The target was a pyridoxamine 5'-phosphate oxidase family protein from Actinomycetes.

Target sequence: MSDELQYLDPAACLALIERVTVGRIAWSEDDGTVTILPVNFVMDGEALVFTTAPGAKLDAVRGGRPLTFEADDLEPALRTAWSVLITGQAEIVTDPDETERLRELPLNPWIRSPKDLFVRLTPRQISGRRLPLHPGGVTTEHIDPADESP

Starting binder sequence: MLRIRLQLSLARVQRIARKYGNPIDFDNLPRSPKDPTRPPQIVDVGGIPLYVFEKDGKLFLEEVPQ

A model of the two together, with the target as the first chain:
């Protein structure tokens, strides 16, 4: 009971992923293997935006494969964590006005190239889970409501 | 109704405050979650708001009631 996973609704999931700047994009290859790569991302409304250079990531987007995005955070000192999965379809942003607008978002990839393209991932399914704070491995106290006086 | 209160070192609480971007005034910490003499200070960890306070020379994080 006390240490069970909490299942998060989509609004809570979207609020959590705004707290991090790195996630993972995953897709299946033609040979049945799965490729997973880290990406810097930013939210644009409820969509996810990241950049890609020519390569496997761009090929997956152009191939129309569903992409899965994952983000998480772990705080070991408090033994709490969350993870969010988003599955959806990605599109390459080609409109020049949209490209200029997206450049103003706080997407600060560790490596930036002038050949990079923006990709927008529109969610179809959003799921997430959180491990609440856990007693154990540290000194803990349970607070009786009667002891809430200053 | 029960909430968890965790005692942590100053270095660990400072690291958590930096990681989650919550400014904490460590020179003016409350002495309890409801200390009327000092403003509450809160760090939000993965959507879980936690009071930061100092009692008897020890630092604590405690869940804010929902």
């Amino acid at each position: 009971m006390s240490d069970e996973l909490q299942y998060l609704d989509p609004a809570a999931c979207l609020a959590l992923i705004e707290r991090v700047t790195v996630g993972r994009i995953a897709w299946s290859e033609d040979d049945g293997t799965v490729t997973i790569l880290p990406v810097n991302f930013v939210m644009d409304g409820e969509a996810l935006v990241f950049t890609t250079a020519p390569g496997a990531k761009l090929d997956a987007v152009r191939g129309g494969r569903p992409l899965t995005f994952e983000a998480d955070d772990l705080e070991p000192a408090l033994r709490t964590a969350w993870s969010v999965l988003i599955t959806g379809q990605a599109e390459i942003v080609t409109d020049p006005d949209e490209t200029e607008r997206l450049r103003e978002l706080p997407l600060n990839p560790w490596i930036r190239s002038p050949k990079d393209l923006f990709v927008r991932l529109t969610p179809r399914q959003i799921s997430g889970r959180r491990l609440p704070l856990h007693p154990g491995g540290v000194t803990t106290e349970h607070i009786d409501p009667a002891d809430e006086s200053p | 109704m029960l909430r968890i209160r965790l005692q942590l070192s100053l270095a660990r609480v400072q690291r958590i405050a930096r990681k989650y971007g919550n400014p904490i005034d460590f020179d003016n910490l409350p002495r309890s979650p409801k200390d009327p003499t000092r403003p509450p200070q809160i760090v939000d960890v993965g959507g879980i708001p936690l009071y930061v306070f100092e009692k008897d020379g020890k630092l604590f994080l405690e869940e804010v009631p929902q």

All structures and outcomes here were predicted rather than measured, and real binding may differ.

The first mutant was R15K+Y20K, and the modelled interface deteriorated sharply. In the starting binder, both positions lay on the helix facing an acidic patch of the target: Arg15 formed a salt bridge with Glu75, while Tyr20 hydrogen-bonded to Asp73 and rested against both acids. The mutant could not be placed reliably. Positive charge alone was apparently no replacement for the guanidinium group, the phenol ring or both. The starting design remained the incumbent.

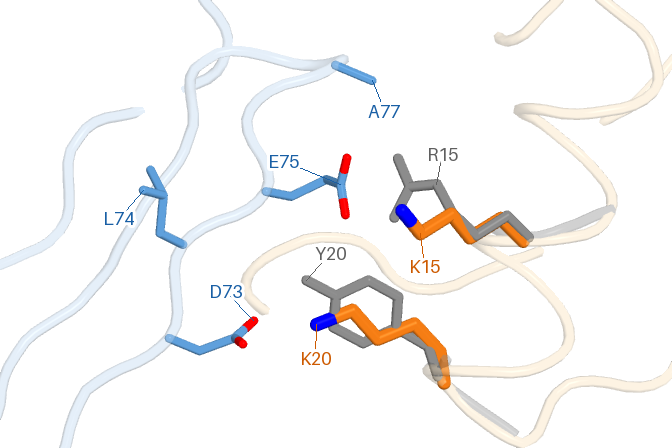
R15K+Y20K laid onto the incumbent's pose near target Asp73, Leu74 and Glu75, with old side chains gray, new ones orange and target residues blue. Throughout, dashed lines are the polar contacts of just the one model drawn; the discussion ignores those that don't recur across predictions.

K19I+E62D also brought a large deterioration. The binder's helical Lys19 had bridged to target Asp73 and Glu75 and donated a hydrogen bond to the Leu74 backbone, whereas Glu62, on the binder's fourth strand, had only grazed target Ile143. No trustworthy pose emerged. Isoleucine could supply none of the lysine's polar interactions, making K19I the likelier cause.

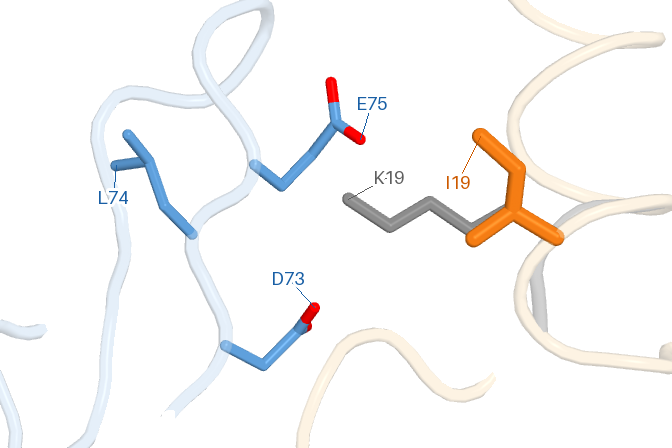
K19I superimposed on the incumbent's pose, beside target Asp73, Leu74 and Glu75.

With Y20T+I48W, the modelled interface deteriorated. Ile48, on the binder's third strand, had lain against target Arg130 and Leu133. Tryptophan may have been too bulky there, and threonine was probably too short to reach target Asp73 as Tyr20 had. The mutant's placement was uncertain, and the two effects could not be separated.

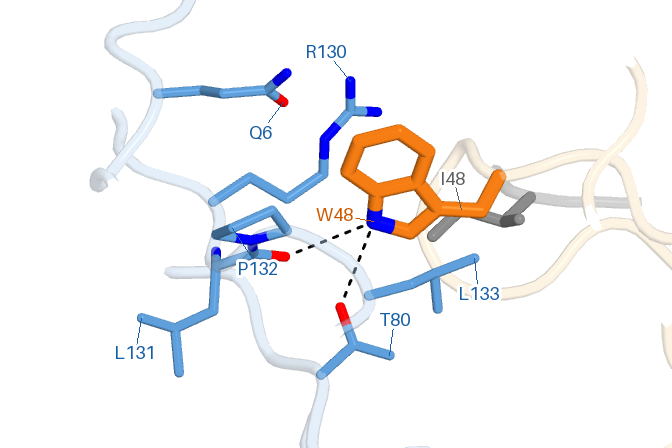
I48W with target Thr80, Arg130, Pro132 and Leu133.

L2E+Y20H+K34D left the modelled interface essentially unchanged. His20 hydrogen-bonded to target Glu75 in place of the tyrosine's bond to Asp73, suggesting that another polar ring could serve here. Binder position 2 gave up its packing against target His142 and only brushed the target's Met1. The salt bridge from the binder's loop residue Lys34 to target Glu148 disappeared, as did the contact of binder Glu63 with target Leu133. These losses seemed cheap or compensated, and the incumbent stayed.

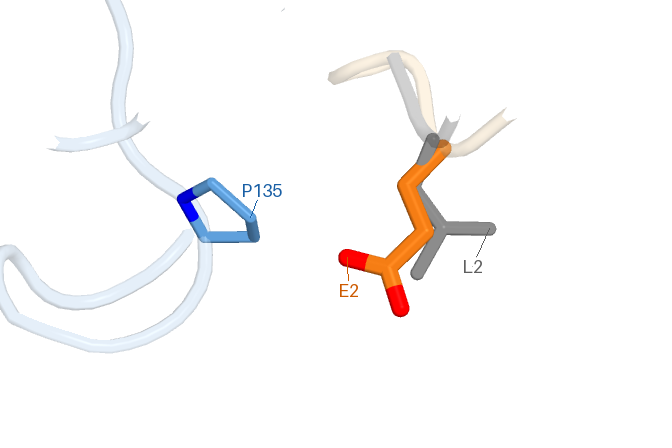
L2E and target Pro135, with the old binder laid onto the new pose.

For K34N+G46L+E62Q, the modelled interface held about level. Loop residue Gly46 had made a backbone hydrogen bond to target Arg130; leucine instead lay across target Asp73, Leu74, Glu75, Thr80 and Trp82. Asn34 traded the salt bridge with target Glu148 for a bond to its backbone, and Gln62 engaged target Ile143 and Glu148. On the binder's helix, Tyr20 gained a bond to Glu75, but Ile16 left that residue and Lys19 lost Asp73 and Leu74. Gains and losses plausibly cancelled, and nothing was carried forward.

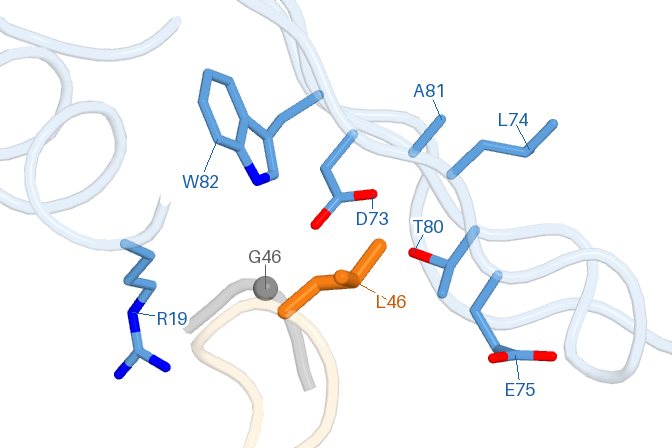
G46L among target Asp73, Leu74, Glu75, Thr80 and Trp82.

I16H+V45R made the modelled interface deteriorate severely. Ile16 on the binder's helix and Val45 on its second strand had both packed against target Glu75 and Leu78. The mutant had no dependable pose. Although arginine might have paired with the glutamate, the result suggested that the surface around Leu78 preferred compact nonpolar partners at one or both positions.

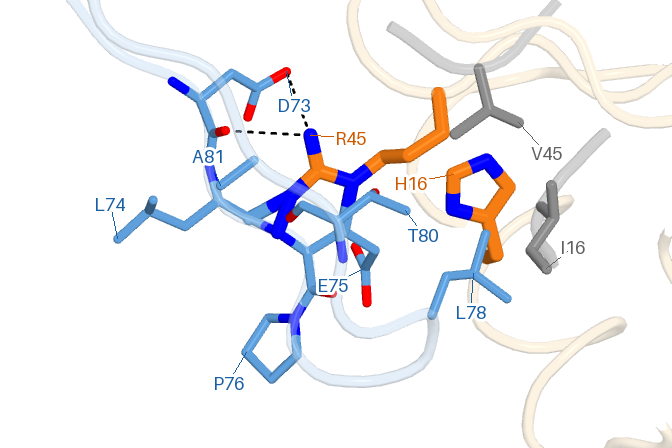
I16H+V45R near target Glu75, Pro76, Leu78 and Thr80.

Under R12Y+K34N+E63I, the modelled interface deteriorated. Helical Arg12 had scarcely reached target Ala77, Lys34 had paired with target Glu148, and Glu63 had leaned on target Leu133. The new contacts could not be read with confidence. K34N had been tolerated in another combination, which pointed toward the other two substitutions, but the old contacts offered no clear explanation.

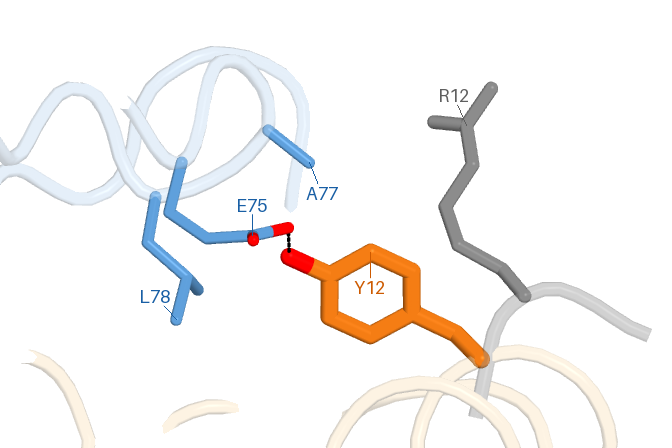
R12Y beside target Glu75, Ala77 and Leu78.

K19R+G47I likewise gave a deterioration, with no reliable placement of the binder. Arginine kept the charge of Lys19, but its broad, flat end group may have fitted poorly among target Asp73, Glu75 and the Leu74 backbone. Loop residue Gly47 had made only glancing contact with target Leu16, Arg19 and Arg130, and a β-branched isoleucine may have strained that loop. Either substitution could have been responsible.

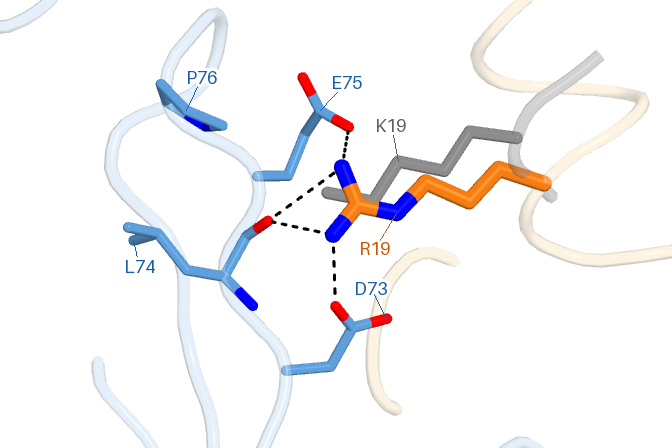
K19R with target Asp73, Leu74, Glu75 and Pro76.

L2M+R5S made no appreciable difference to the modelled interface. Met2 lay against target His142 as leucine had. On the binder's first strand, Ser5 kept the backbone hydrogen bond with target Glu141 while losing the arginine's salt bridge to it and its packing on Glu141 and Ile143. Binder Leu6, Lys34 and Glu63 also lost contact with target Thr140, Glu148 and Leu133, respectively. At position 5, backbone pairing appeared to matter more than the side chain. The incumbent was retained.

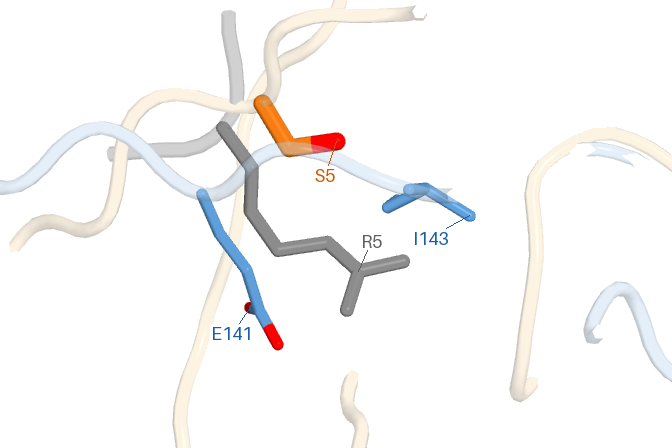
R5S opposite target Glu141 and Ile143.

The modelled interface deteriorated with R3W+K19H. Arg3, on the first strand, had paired its backbone with target Ile143 and formed a salt bridge with Glu148, which tryptophan could not make. Histidine, shorter than lysine and mostly neutral, was probably a poor partner for target Asp73 and Glu75. The pose was too uncertain to check this, though every mutant replacing binder Lys19 had so far lost ground.

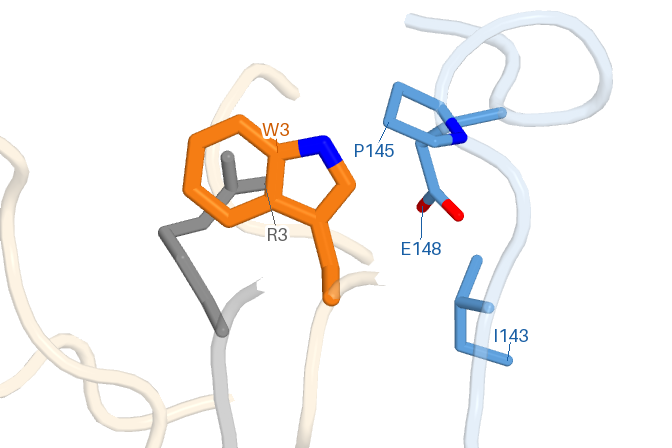
R3W near target Ile143, Pro145 and Glu148.

L8K+R15I+I48M caused the modelled interface to deteriorate and left the binder's position unresolved. Lysine put a charge where first-strand Leu8 had touched target Leu78, and Ile15 could not preserve the arginine's salt bridge to target Glu75. Methionine offered a more flexible chain where Ile48 had met target Arg130 and Leu133. Each was a plausible cost, and none was tested alone.

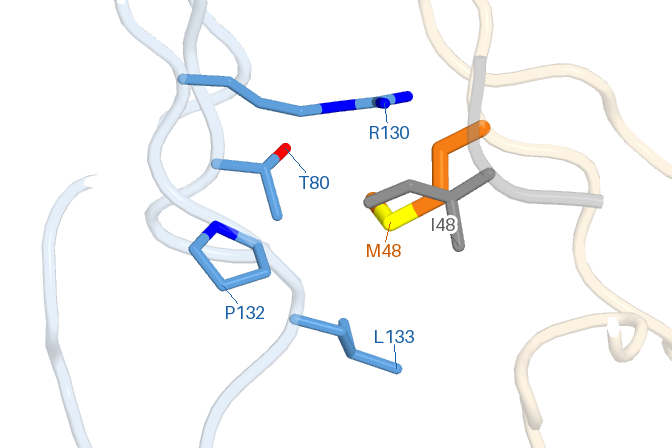
I48M beside target Thr80, Arg130, Pro132 and Leu133.

In L2Y+L6N+Y20R, the modelled interface deteriorated steeply. Leu2 had contacted target His142, and first-strand Leu6 had sat against target Val138 and Thr140, a surface probably less suited to polar asparagine. Arginine at position 20, like lysine earlier, replaced a ring with a flexible cation beside target Asp73 and Glu75. Without a credible pose, the loss could not be assigned to any single substitution.

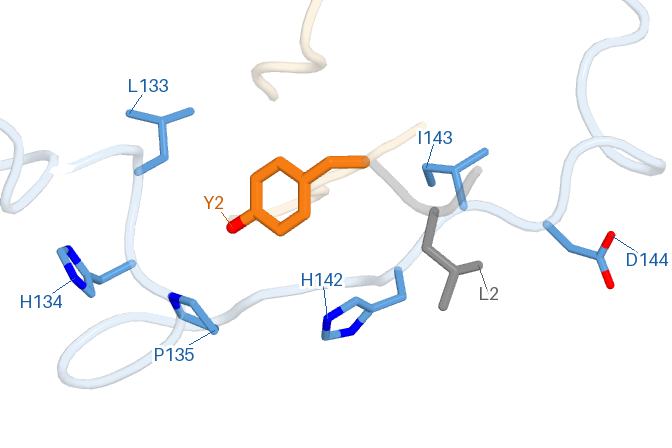
L2Y laid onto the incumbent's pose, near target His134, Pro135 and His142.

With R12E+G47L, the modelled interface improved. Where Gly47 had hardly reached the target, Leu47 packed against its helical residues Ala12, Leu16 and Arg19. Glu12 merely skimmed target Ala77, as arginine had, so the added hydrophobic packing was the likelier source of the gain, although a charge effect remained possible. Binder Leu8 lost contact with target Leu78, and binder Val45 with target Glu75. Leucine may have suited the loop better than isoleucine, but the earlier G47I mutant had also altered Lys19. Both substitutions entered the new incumbent.

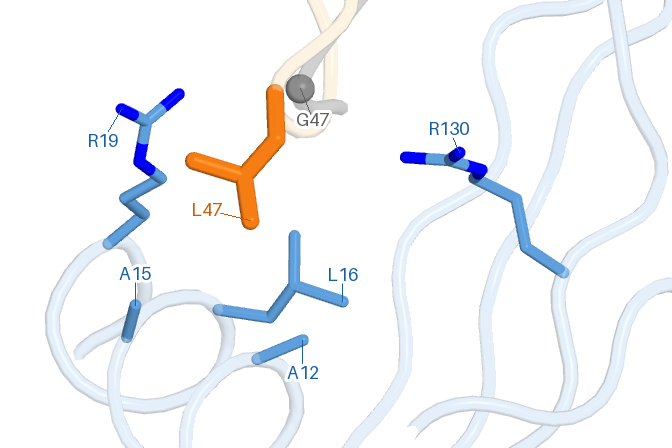
G47L with target Ala12, Ala15, Leu16 and Arg19.

Adding L2E+Q7E to that incumbent improved the modelled interface. Glu2 hydrogen-bonded to target His142, where leucine had only packed. On the first strand, Gln7 had packed against and hydrogen-bonded to target Thr139; Glu7 bonded to it backbone to backbone, extending the strand pairing. Binder Pro36 also met target Pro150. Either substitution might have helped, and since L2E had not made this bond in its earlier combination, its effect seemed to depend on context. Both were carried forward.

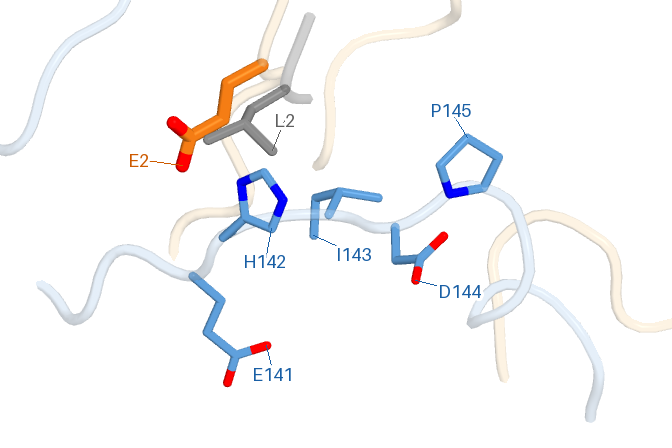
L2E alongside target Glu141, His142, Ile143 and Asp144.

M1G+L6F+E7Q produced a further improvement and became the incumbent. In the preceding design, Leu6 had touched target Leu78 and Val138. Phe6 kept those partners and added Leu133, His134 and Thr140, suggesting that the larger ring filled the space between these target segments more completely. The restored Gln7 retained the backbone bond to target Thr139 and packed against it, so that bond did not require glutamate. Gly1 only brushed target Pro145, where methionine had made no lasting contact. Binder Ile16 and Pro36 lost their contacts with target Leu78 and Pro150, respectively. Phe6 was the most plausible contributor, though it was not isolated.

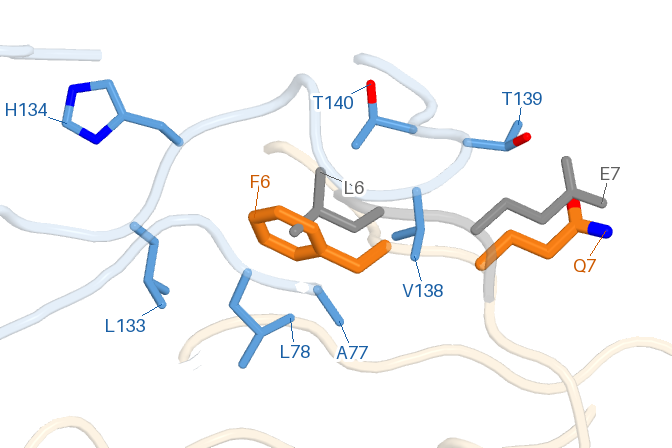
L6F+E7Q among target Leu78, Leu133, His134, Val138, Thr139 and Thr140.

After F6P+R18E+G46Q, the modelled interface deteriorated drastically. Pro6 kept only target Val138 from the phenylalanine's partners, and the binder shifted. Its Arg3 and Arg5 lost their backbone bonds to target Ile143 and Glu141, and its Ile4 left target Thr140, although Ile16 regained target Leu78. Gln46 exchanged the glycine's bond to target Arg130 for one to the Asp73 backbone, and also touched Thr80 and Trp82. Helical position 18 had no stable target contact before or after. Proline, with its restricted backbone and missing amide hydrogen, probably disrupted the strand pairing, particularly as a larger residue at position 46 had been tolerated before. The incumbent stood.

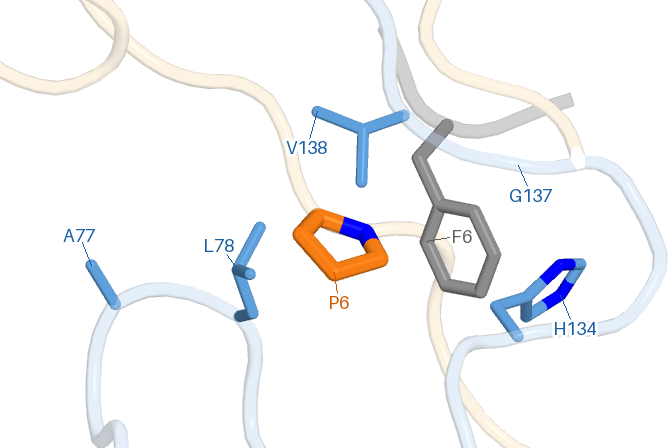
F6P near target Leu78, His134 and Val138, with the old binder laid onto the new pose.

The best design overall carried M1G+L2E+L6F+R12E+G47L relative to the start. Its modelled interface was greatly improved and was predicted with confidence.

Final binder sequence: GERIRFQLSLAEVQRIARKYGNPIDFDNLPRSPKDPTRPPQIVDVGLIPLYVFEKDGKLFLEEVPQ

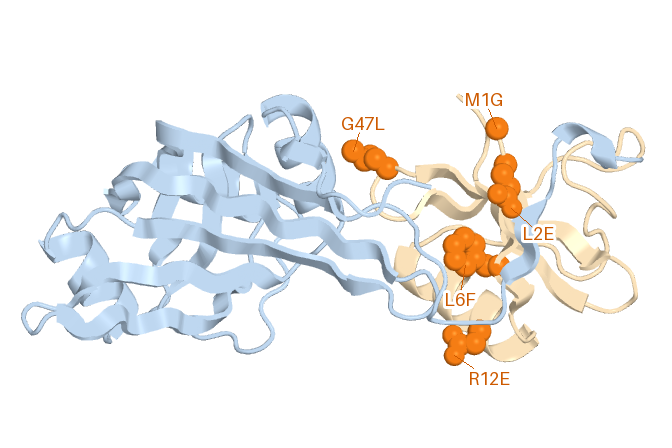
The whole final complex, with the target pale blue, the binder pale orange and side chains that differ from the start as orange spheres.

Taken together, the predictions favored a binder whose first strand paired through the backbones of positions 3, 5 and 7 with target Ile143, Glu141 and Thr139. Side chains at 5 and 7 had some latitude. Position 6 did best with a large hydrophobic ring between target Leu78, Leu133 and Val138, while Glu2 and Arg3 supplied polar partners for target His142 and Glu148. Against the acidic target residues Asp73 and Glu75, the favored helix presented Arg15, Lys19 and a hydrogen-bonding ring at position 20, tyrosine or possibly histidine. Compact nonpolar side chains were favored at binder positions 16, 45 and 48, facing target Glu75, Leu78 and Leu133, respectively. Leucine at 47 covered the target helix around Leu16, next to the salt bridge from binder Asp44 to target Arg19.

The predictions disfavored mutants with proline or asparagine at binder position 6, any of the tested replacements for Arg15 or Lys19, a non-aromatic residue at 20, polar residues at 16 and 45 together, or tryptophan or methionine at 48. Because every mutant combined substitutions, these preferences for individual positions remained inferences.